An exposed β-strand edge beside a helix poses a mixed chemical problem: a partner has to satisfy backbone hydrogen bonds, cover nonpolar side chains and accommodate the charges around them. That was the site on this target, a Bet v I/Major latex protein domain-containing protein from Myrtoideae.

Target sequence: MAVRGKLEVEVDLKSSADQFYGFFRSTPHHLPNACTDVHAGEILEGEWHSEGSIRKWTFSVEGKKETFKEKIQFDDQNKIVAHVGIEGELFNFYKSYKAILQAVHKDGGPDVVKVIIEYEKLNESMPHPVNYLDVTVNMTKDIDAHLVKA

Starting minibinder, 63 residues: MSEELRKFIRALLAIFARIVERAGGGAGKMVFTVENEEPDPETGERRRVKRTIITFEQPRQKN

Co-folded model of the target and the binder:
Amino acid sequence: MAVRGKLEVEVDLKSSADQFYGFFRSTPHHLPNACTDVHAGEILEGEWHSEGSIRKWTFSVEGKKETFKEKIQFDDQNKIVAHVGIEGELFNFYKSYKAILQAVHKDGGPDVVKVIIEYEKLNESMPHPVNYLDVTVNMTKDIDAHLVKA
Amino acid sequence: MSEELRKFIRALLAIFARIVERAGGGAGKMVFTVENEEPDPETGERRRVKRTIITFEQPRQKN
Repeated sequence: MAVRGKLEVEVDLKSSADQFYGFFRSTPHHLPNACTDVHAGEILEGEWHSEGSIRKWTFSVEGKKETFKEKIQFDDQNKIVAHVGIEGELFNFYKSYKAILQAVHKDGGPDVVKVIIEYEKLNESMPHPVNYLDVTVNMTKDIDAHLVKA
Repeated sequence: MSEELRKFIRALLAIFARIVERAGGGAGKMVFTVENEEPDPETGERRRVKRTIITFEQPRQKN
């Protein structure tokens, strides 16, 4: 039997929702420069800024290098970028995996990013992706710090 | 409540604590949602049977 799950956390931005979302629309190939845990990125199909393009990342999780091939989806109106998993070591645990970042403007406080992992485990004995959530949160904070340096 | 669930909750709390710590005692919110699917005993069709929601939240603090 499969278990579907969702992990969601909000991260305060020092930059803005527009700046954060704009990173993914303009310069996502800078991710290895911005993020400590991401080592390389390669465009496999399409262009970095194009809906539905396919890219492959090399990154570290719990001190081990892994790869993640993804198809990118954008929702400009809601400032949502979805990293839809295609291949990677995490598919030893999951039937499906998607990392979603939504930049949200807030009145009366800092803008935020909602970091969302949606997944389906291969079976009930597989772990929930808390380690991948942690990496994704750290990546989000690194991008934010990168943006405020500009 | 199983040992596996307790380990999972502990892992989520550890992540939440790090988020709050890095924010310097600022606000934090984390939500975990799990849906189990079981066969309908009459039809055999898969359906959602149980939804579990766990929320961790800390409002912004001032000293």

All structures and outcomes here were computed, and none was checked by experiment. In the starting model, the binder's first strand paired with the target strand from Arg4 to Glu10, while its first helix lay across the target's Val130, Asp134 and Val137. Each step modified the incumbent, the best design up to that point.

## Step 1: E37L

Glu37, on the binder's first strand, formed a salt bridge with target Arg4. The E37L variant was predicted to associate more readily than the start and became the incumbent. Leu37 lay against target Ala2 and Arg4 and paired its backbone with Ala2, while binder Asn36 reached target Met1 and binder Arg46 bridged to target Glu120. Longer strand pairing probably outweighed the lost charge pair.

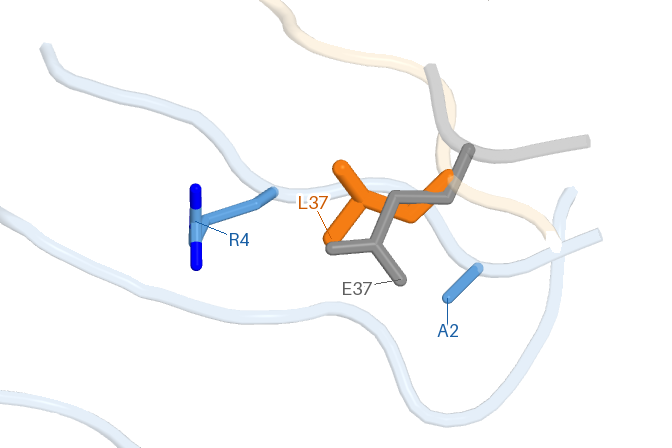
E37L, with the old side chain gray, the new one orange, and target Ala2 and Arg4 blue. In every panel, a dashed line is a polar contact in that particular model; the discussion ignores those that don't recur across predictions.

## Step 2: E35D

Binder Glu35 now held target Arg4 through both backbone pairing and a salt bridge. Versus the incumbent, E35D was predicted to bind about equally well, and it was not kept. Aspartate preserved both interactions, so the shorter carboxylate apparently had enough reach.

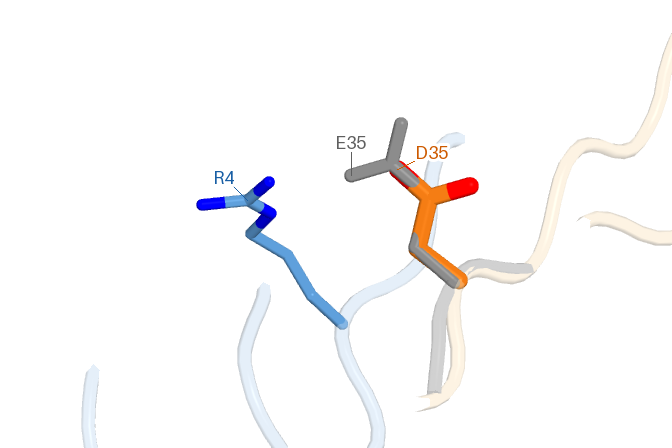
E35D beside target Arg4.

## Step 3: F32Y

Phe32, on the binder's pairing strand, rested against target Leu7 and His128. Modelled against the target, F32Y gave a probable loss in affinity and was set aside. Tyrosine retained both contacts and hydrogen-bonded to His128, a bond that may not have repaid the cost of desolvating the hydroxyl.

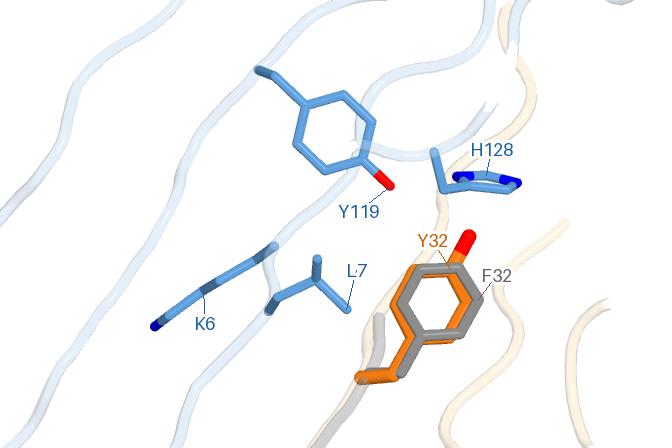
F32Y among target Lys6, Leu7, Tyr119 and His128.

## Step 4: K29I

Binder Lys29 paired its backbone with target Glu10. Think of K29I as a large downgrade to predicted binding; lysine stayed. The variant could not be placed reliably on the target. A backbone contact alone does not explain that, though a positive side chain may suit the acidic surroundings.

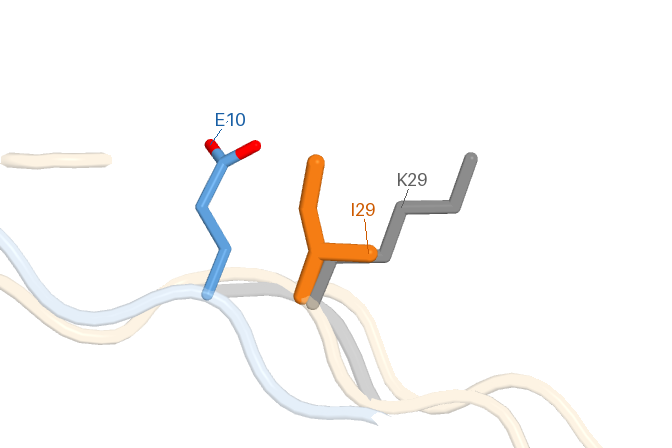
K29I beside target Glu10.

## Step 5: I19N and F32Y

In the binder, helical Ile19 touched target Val9 and Val137, and Phe32 touched target Leu7 and His128. Evaluated together, I19N and F32Y were predicted to bind more weakly than the incumbent and were dropped. Asn19 left the valines for hydrogen bonds to target Lys141 and the Glu10 backbone, Tyr32 again bonded to His128, and binder Arg46 lost its salt bridge. Uncovering the valines was plausibly costly, but I19N was never tested alone.

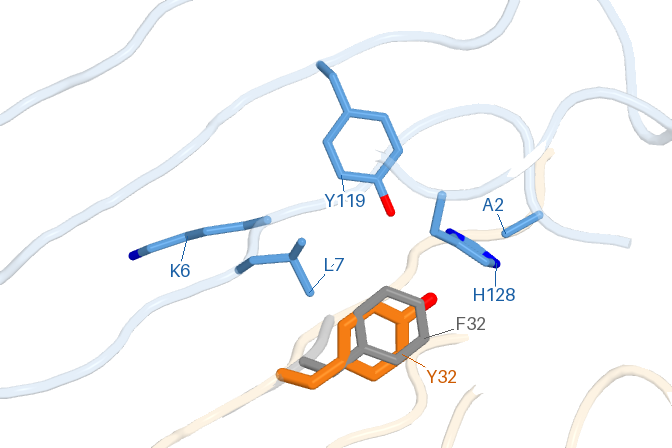
F32Y with target Ala2, Lys6, Leu7, Tyr119 and His128.

## Step 6: I15V and M30Y

Ile15 on the binder's helix contacted target Val130, and Met30 on its strand contacted target Val9. The thing to know about I15V with M30Y is that the pair greatly weakened the modelled interaction, so neither was kept. Val15 touched target Val130 and Asp134, and Tyr30 still met Val9, but binder Ile19 lost Val9 and binder Phe32 lost target His128. The bulky ring may have displaced its neighbors, although the replacements could not be judged separately.

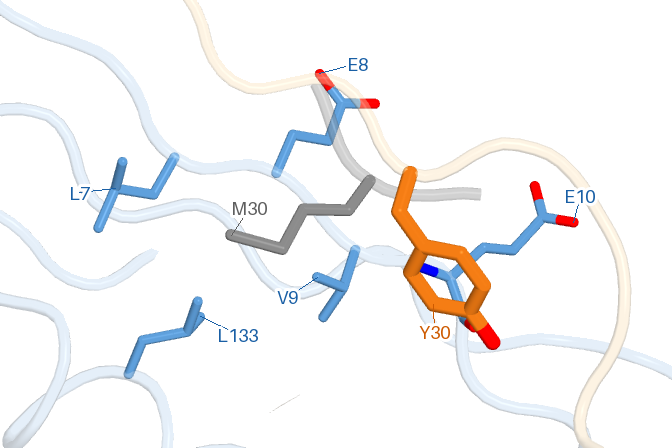
M30Y near target Leu7, Glu8, Val9, Glu10 and Leu133.

## Step 7: R46I

Arg46, on the binder's second strand, bridged to target Glu120 while lying near the like charges of target Arg4 and Lys95. The R46I variant was expected to associate less readily than the incumbent and was discarded. Isoleucine made no lasting contact with the target, suggesting that the salt bridge had been worth more than the nearby repulsion cost.

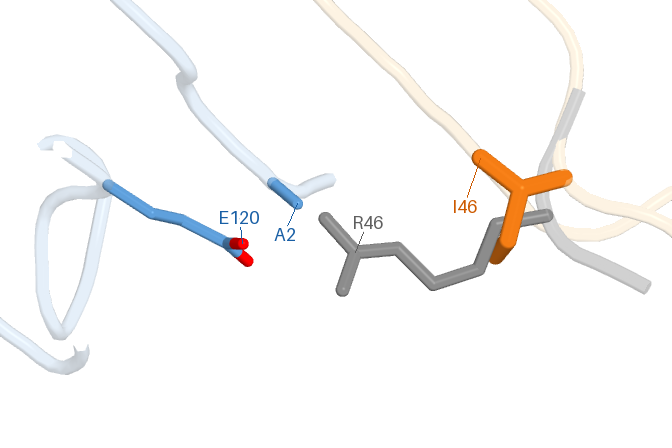
R46I with target Ala2 and Glu120.

## Step 8: G28V

Gly28, at the start of the binder's first strand, had no persistent target contact. Versus the incumbent, G28V was predicted to bind far better, and it was carried forward. Valine settled against target Val11, the backbone of binder Ala27 bonded to target Asp12, and binder Val34 met target His128. A β-branched residue in place of flexible glycine probably both steadied the strand and buried more nonpolar surface.

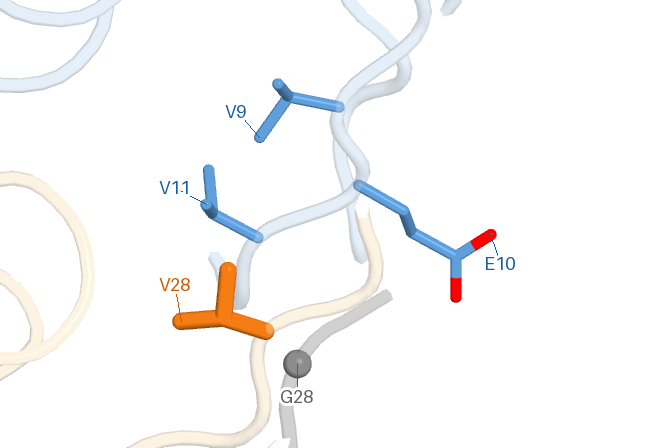
G28V alongside target Val9, Glu10 and Val11.

## Step 9: L37Q

Binder Leu37 paired with the backbone of target Ala2 and leaned on target Arg4. Assessed against the target, L37Q showed a loss in computed affinity, so leucine remained. Glutamine found no stable partner, and binder Asn36 and Glu38 both released target Met1. Since glutamate had also ranked below leucine, this end of the strand seemed to need a nonpolar anchor.

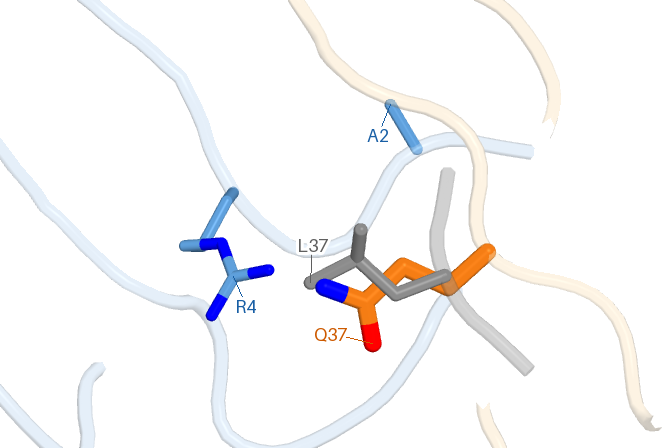
L37Q with target Ala2 and Arg4.

## Step 10: R22Q

Arg22, on the binder's helix, hydrogen-bonded to target Asn138. R22Q is best thought of as neutral for predicted binding, and the incumbent stood. Glutamine lay against target Lys141 instead, perhaps trading one modest surface contact for another.

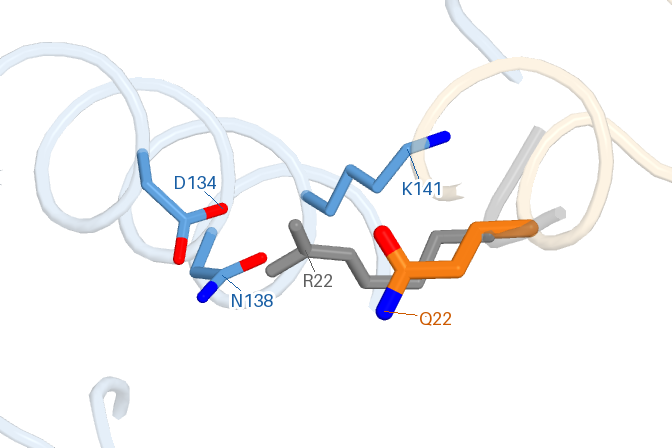
R22Q near target Asp134, Asn138 and Lys141.

## Step 11: I15S and F32A

Binder Ile15 touched target Val130 and Asp134, while binder Phe32 covered target Leu7 and His128. On evaluation, the design with I15S and F32A was predicted to bind more strongly, and it became the incumbent. Ser15 hydrogen-bonded to Asp134, and Ala32 only grazed target Lys6 and Leu7. Meanwhile binder Phe8 gained contact with Leu7, and binder Ala11 with Val130. Smaller side chains may have let the helix settle closer, but neither replacement can take the credit alone.

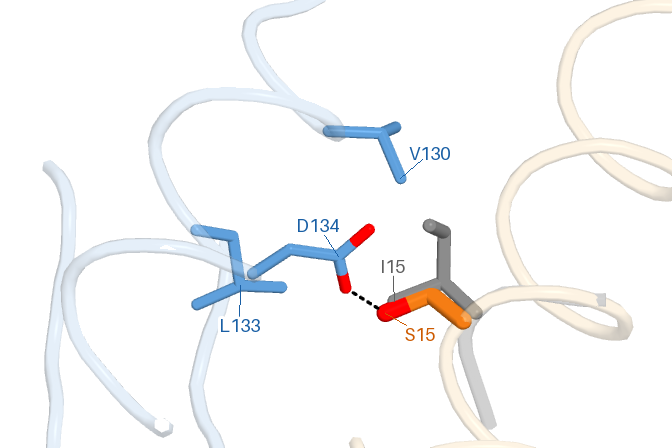
I15S with target Val130, Leu133 and Asp134.

## Step 12: A11E and K29R

Binder Ala11 sat against target Val130, and binder Lys29 paired with target Glu10. The point about A11E with K29R is that they left the modelled interaction essentially alone; neither was retained. Both contacts survived, the glutamate presumably touching Val130 through its methylenes while its charge stayed solvated.

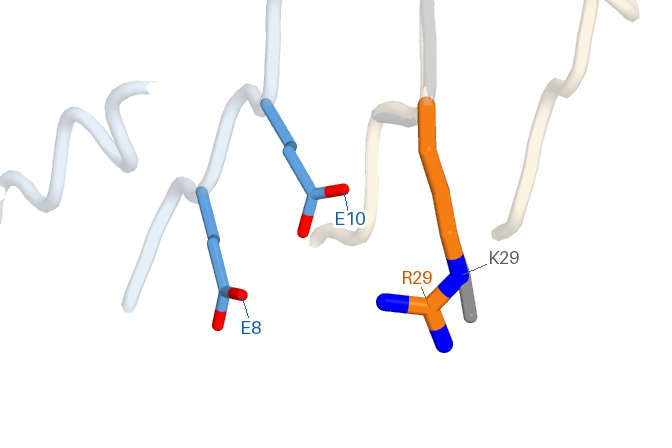
K29R with target Glu8 and Glu10.

## Step 13: K29R

K29R was next tried alone, again at the binder lysine paired with target Glu10. This variant was predicted to associate about as readily as the incumbent, which stayed. The backbone bond persisted. Set beside the isoleucine result, this suggested a preference for a long, flexible, positive side chain.

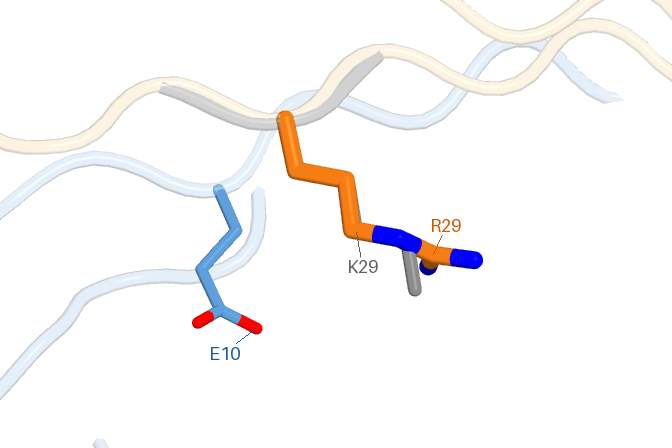
K29R beside target Glu10.

## Step 14: R22K

By now binder Arg22 hydrogen-bonded to the side chain and backbone of target Asn138, touched target Lys141 and bridged to target Asp142. Against the incumbent, R22K was computed to bind about equally well and was not adopted. Lysine kept only hydrogen bonding to Asn138, so arginine's richer network apparently added little, as is common for exposed polar contacts.

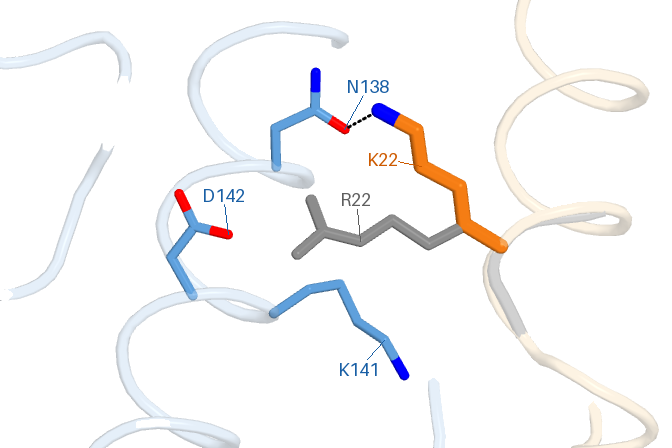
R22K among target Asn138, Lys141 and Asp142.

## Step 15: V34I

Val34, on the binder's first strand, rested on target His128. Modelled with the target, V34I brought no appreciable change in affinity, and valine stayed. Isoleucine made the same contact, its extra carbon seemingly finding nothing further to cover.

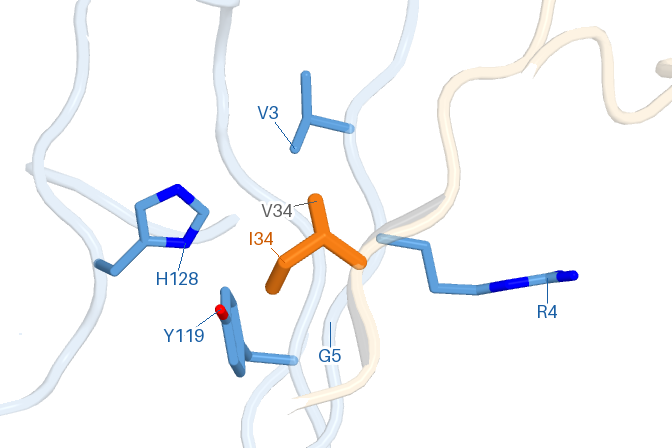
V34I near target Val3, Arg4, Gly5, Tyr119 and His128.

## Step 16: R46E

Binder Arg46 still bridged to target Glu120, close to target Arg4 and Lys95. Think of the charge reversal R46E as neutral for predicted binding; it was not carried forward. Glu46 bridged to Arg4 and now faced a like charge in Glu120, while binder Glu35 lost its own bridge to Arg4. This mixed patch apparently offered a partner to either charge, but none to isoleucine.

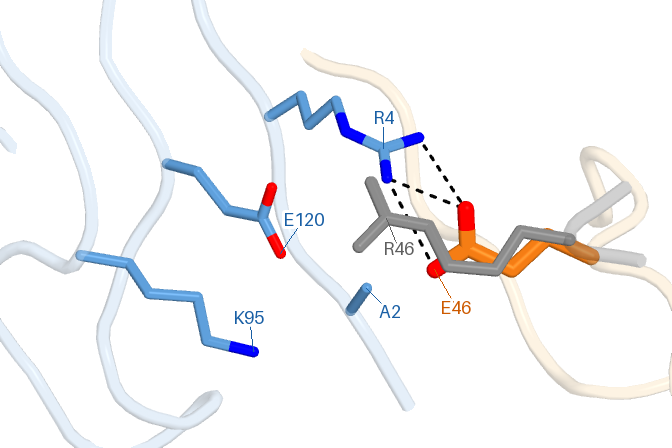
R46E with target Ala2, Arg4, Lys95 and Glu120.

## Step 17: M30N

Binder Met30 lay against target Val9. Once evaluated, M30N was predicted to bind far more weakly than the incumbent and was rejected. No dependable bound arrangement emerged, so new contacts could not be read. A short polar amide probably could not stand in for methionine's nonpolar packing, and the earlier tyrosine variant hinted that shape mattered too.

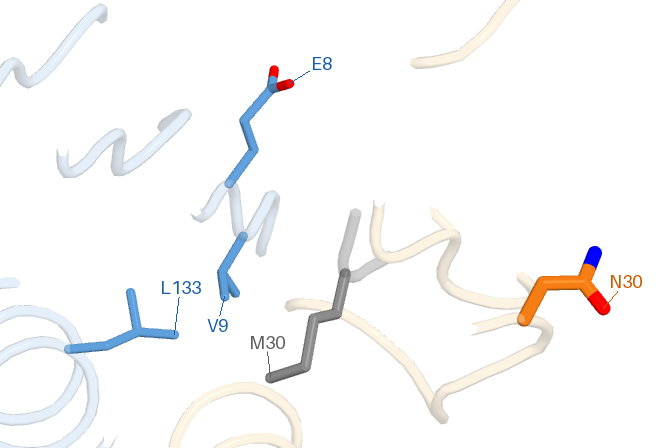
The M30N variant laid onto the earlier design's pose, with target Glu8, Val9 and Leu133.

## Step 18: S15A and T33I

Binder Ser15 hydrogen-bonded to target Asp134, and binder Thr33 paired with the backbone of target Lys6. What to know about S15A with T33I is that the predicted interaction hardly changed, and neither was kept. Ala15 merely brushed target Val130 and Asp134, while Ile33 maintained the pairing. The serine's hydrogen bond therefore looked dispensable, unless the replacements offset each other.

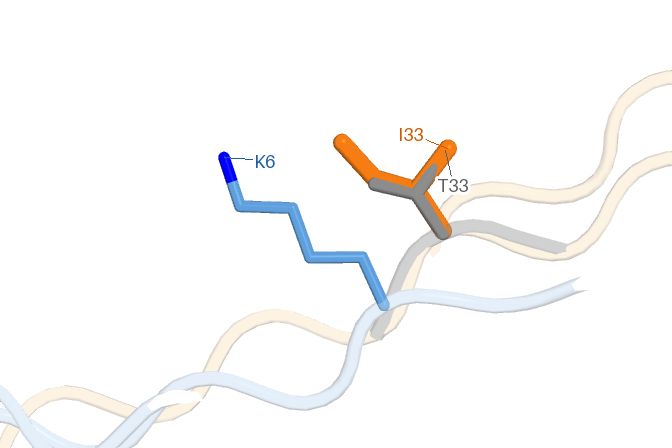
T33I beside target Lys6.

## Step 19: N36I

Asn36, on the binder's first strand, touched target Met1. The N36I variant was expected to associate about as readily as the incumbent and was not taken up. Isoleucine also touched Met1, and a probably mobile chain terminus may offer little reward for added hydrophobicity.

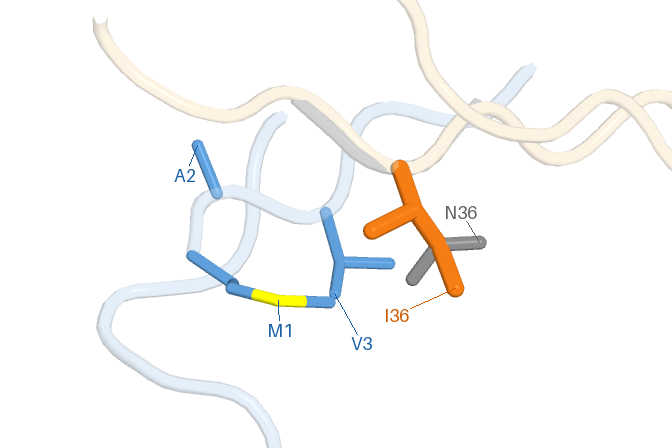
N36I with target Met1, Ala2 and Val3.

## The resulting design

The best design of the series carried I15S, G28V, F32A and E37L. It ranked far above the start in predicted binding, with a confidently modelled interface.

Final sequence: MSEELRKFIRALLASFARIVERAGGGAVKMVATVENLEPDPETGERRRVKRTIITFEQPRQKN

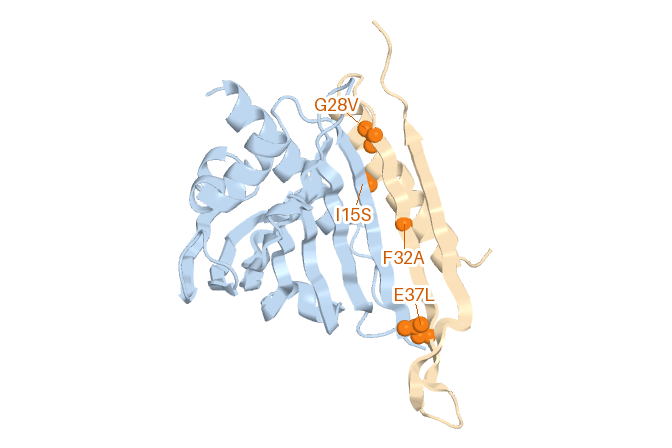
The whole final complex, with the target pale blue, the binder pale orange and the side chains that differ from the start as orange spheres.

## What this target wants

The predictions favored a binder strand paired along the target's edge from Ala2 to Glu10 and secured by nonpolar side chains: valine at binder position 28 against target Val11, methionine at 30 against target Val9, and leucine at 37 against target Arg4. Binder position 29 did best with lysine or arginine, and 46 with a charged residue of either sign.

On the binder's helix, the favored arrangement put Phe8 over target Leu7, His128 and Val130, Ile19 over target Val9 and Val137, and Arg18 beside target Asp134, although none of these was varied alone. Small residues at binder positions 15 and 32 were favored as a pair. Positions 11, 22 and 33 through 36 tolerated the replacements tried without gaining from them.

The predictions argued against glycine at binder position 28, isoleucine at 29 or 46, asparagine at 30, and glutamate or glutamine at 37. Tyrosine at 32 was probably unfavorable, while asparagine at 19 and the pairing of valine at 15 with tyrosine at 30 were implicated only in double replacements. Overall, continuous backbone pairing and well-fitted nonpolar contacts appeared to matter more than extra side-chain hydrogen bonds.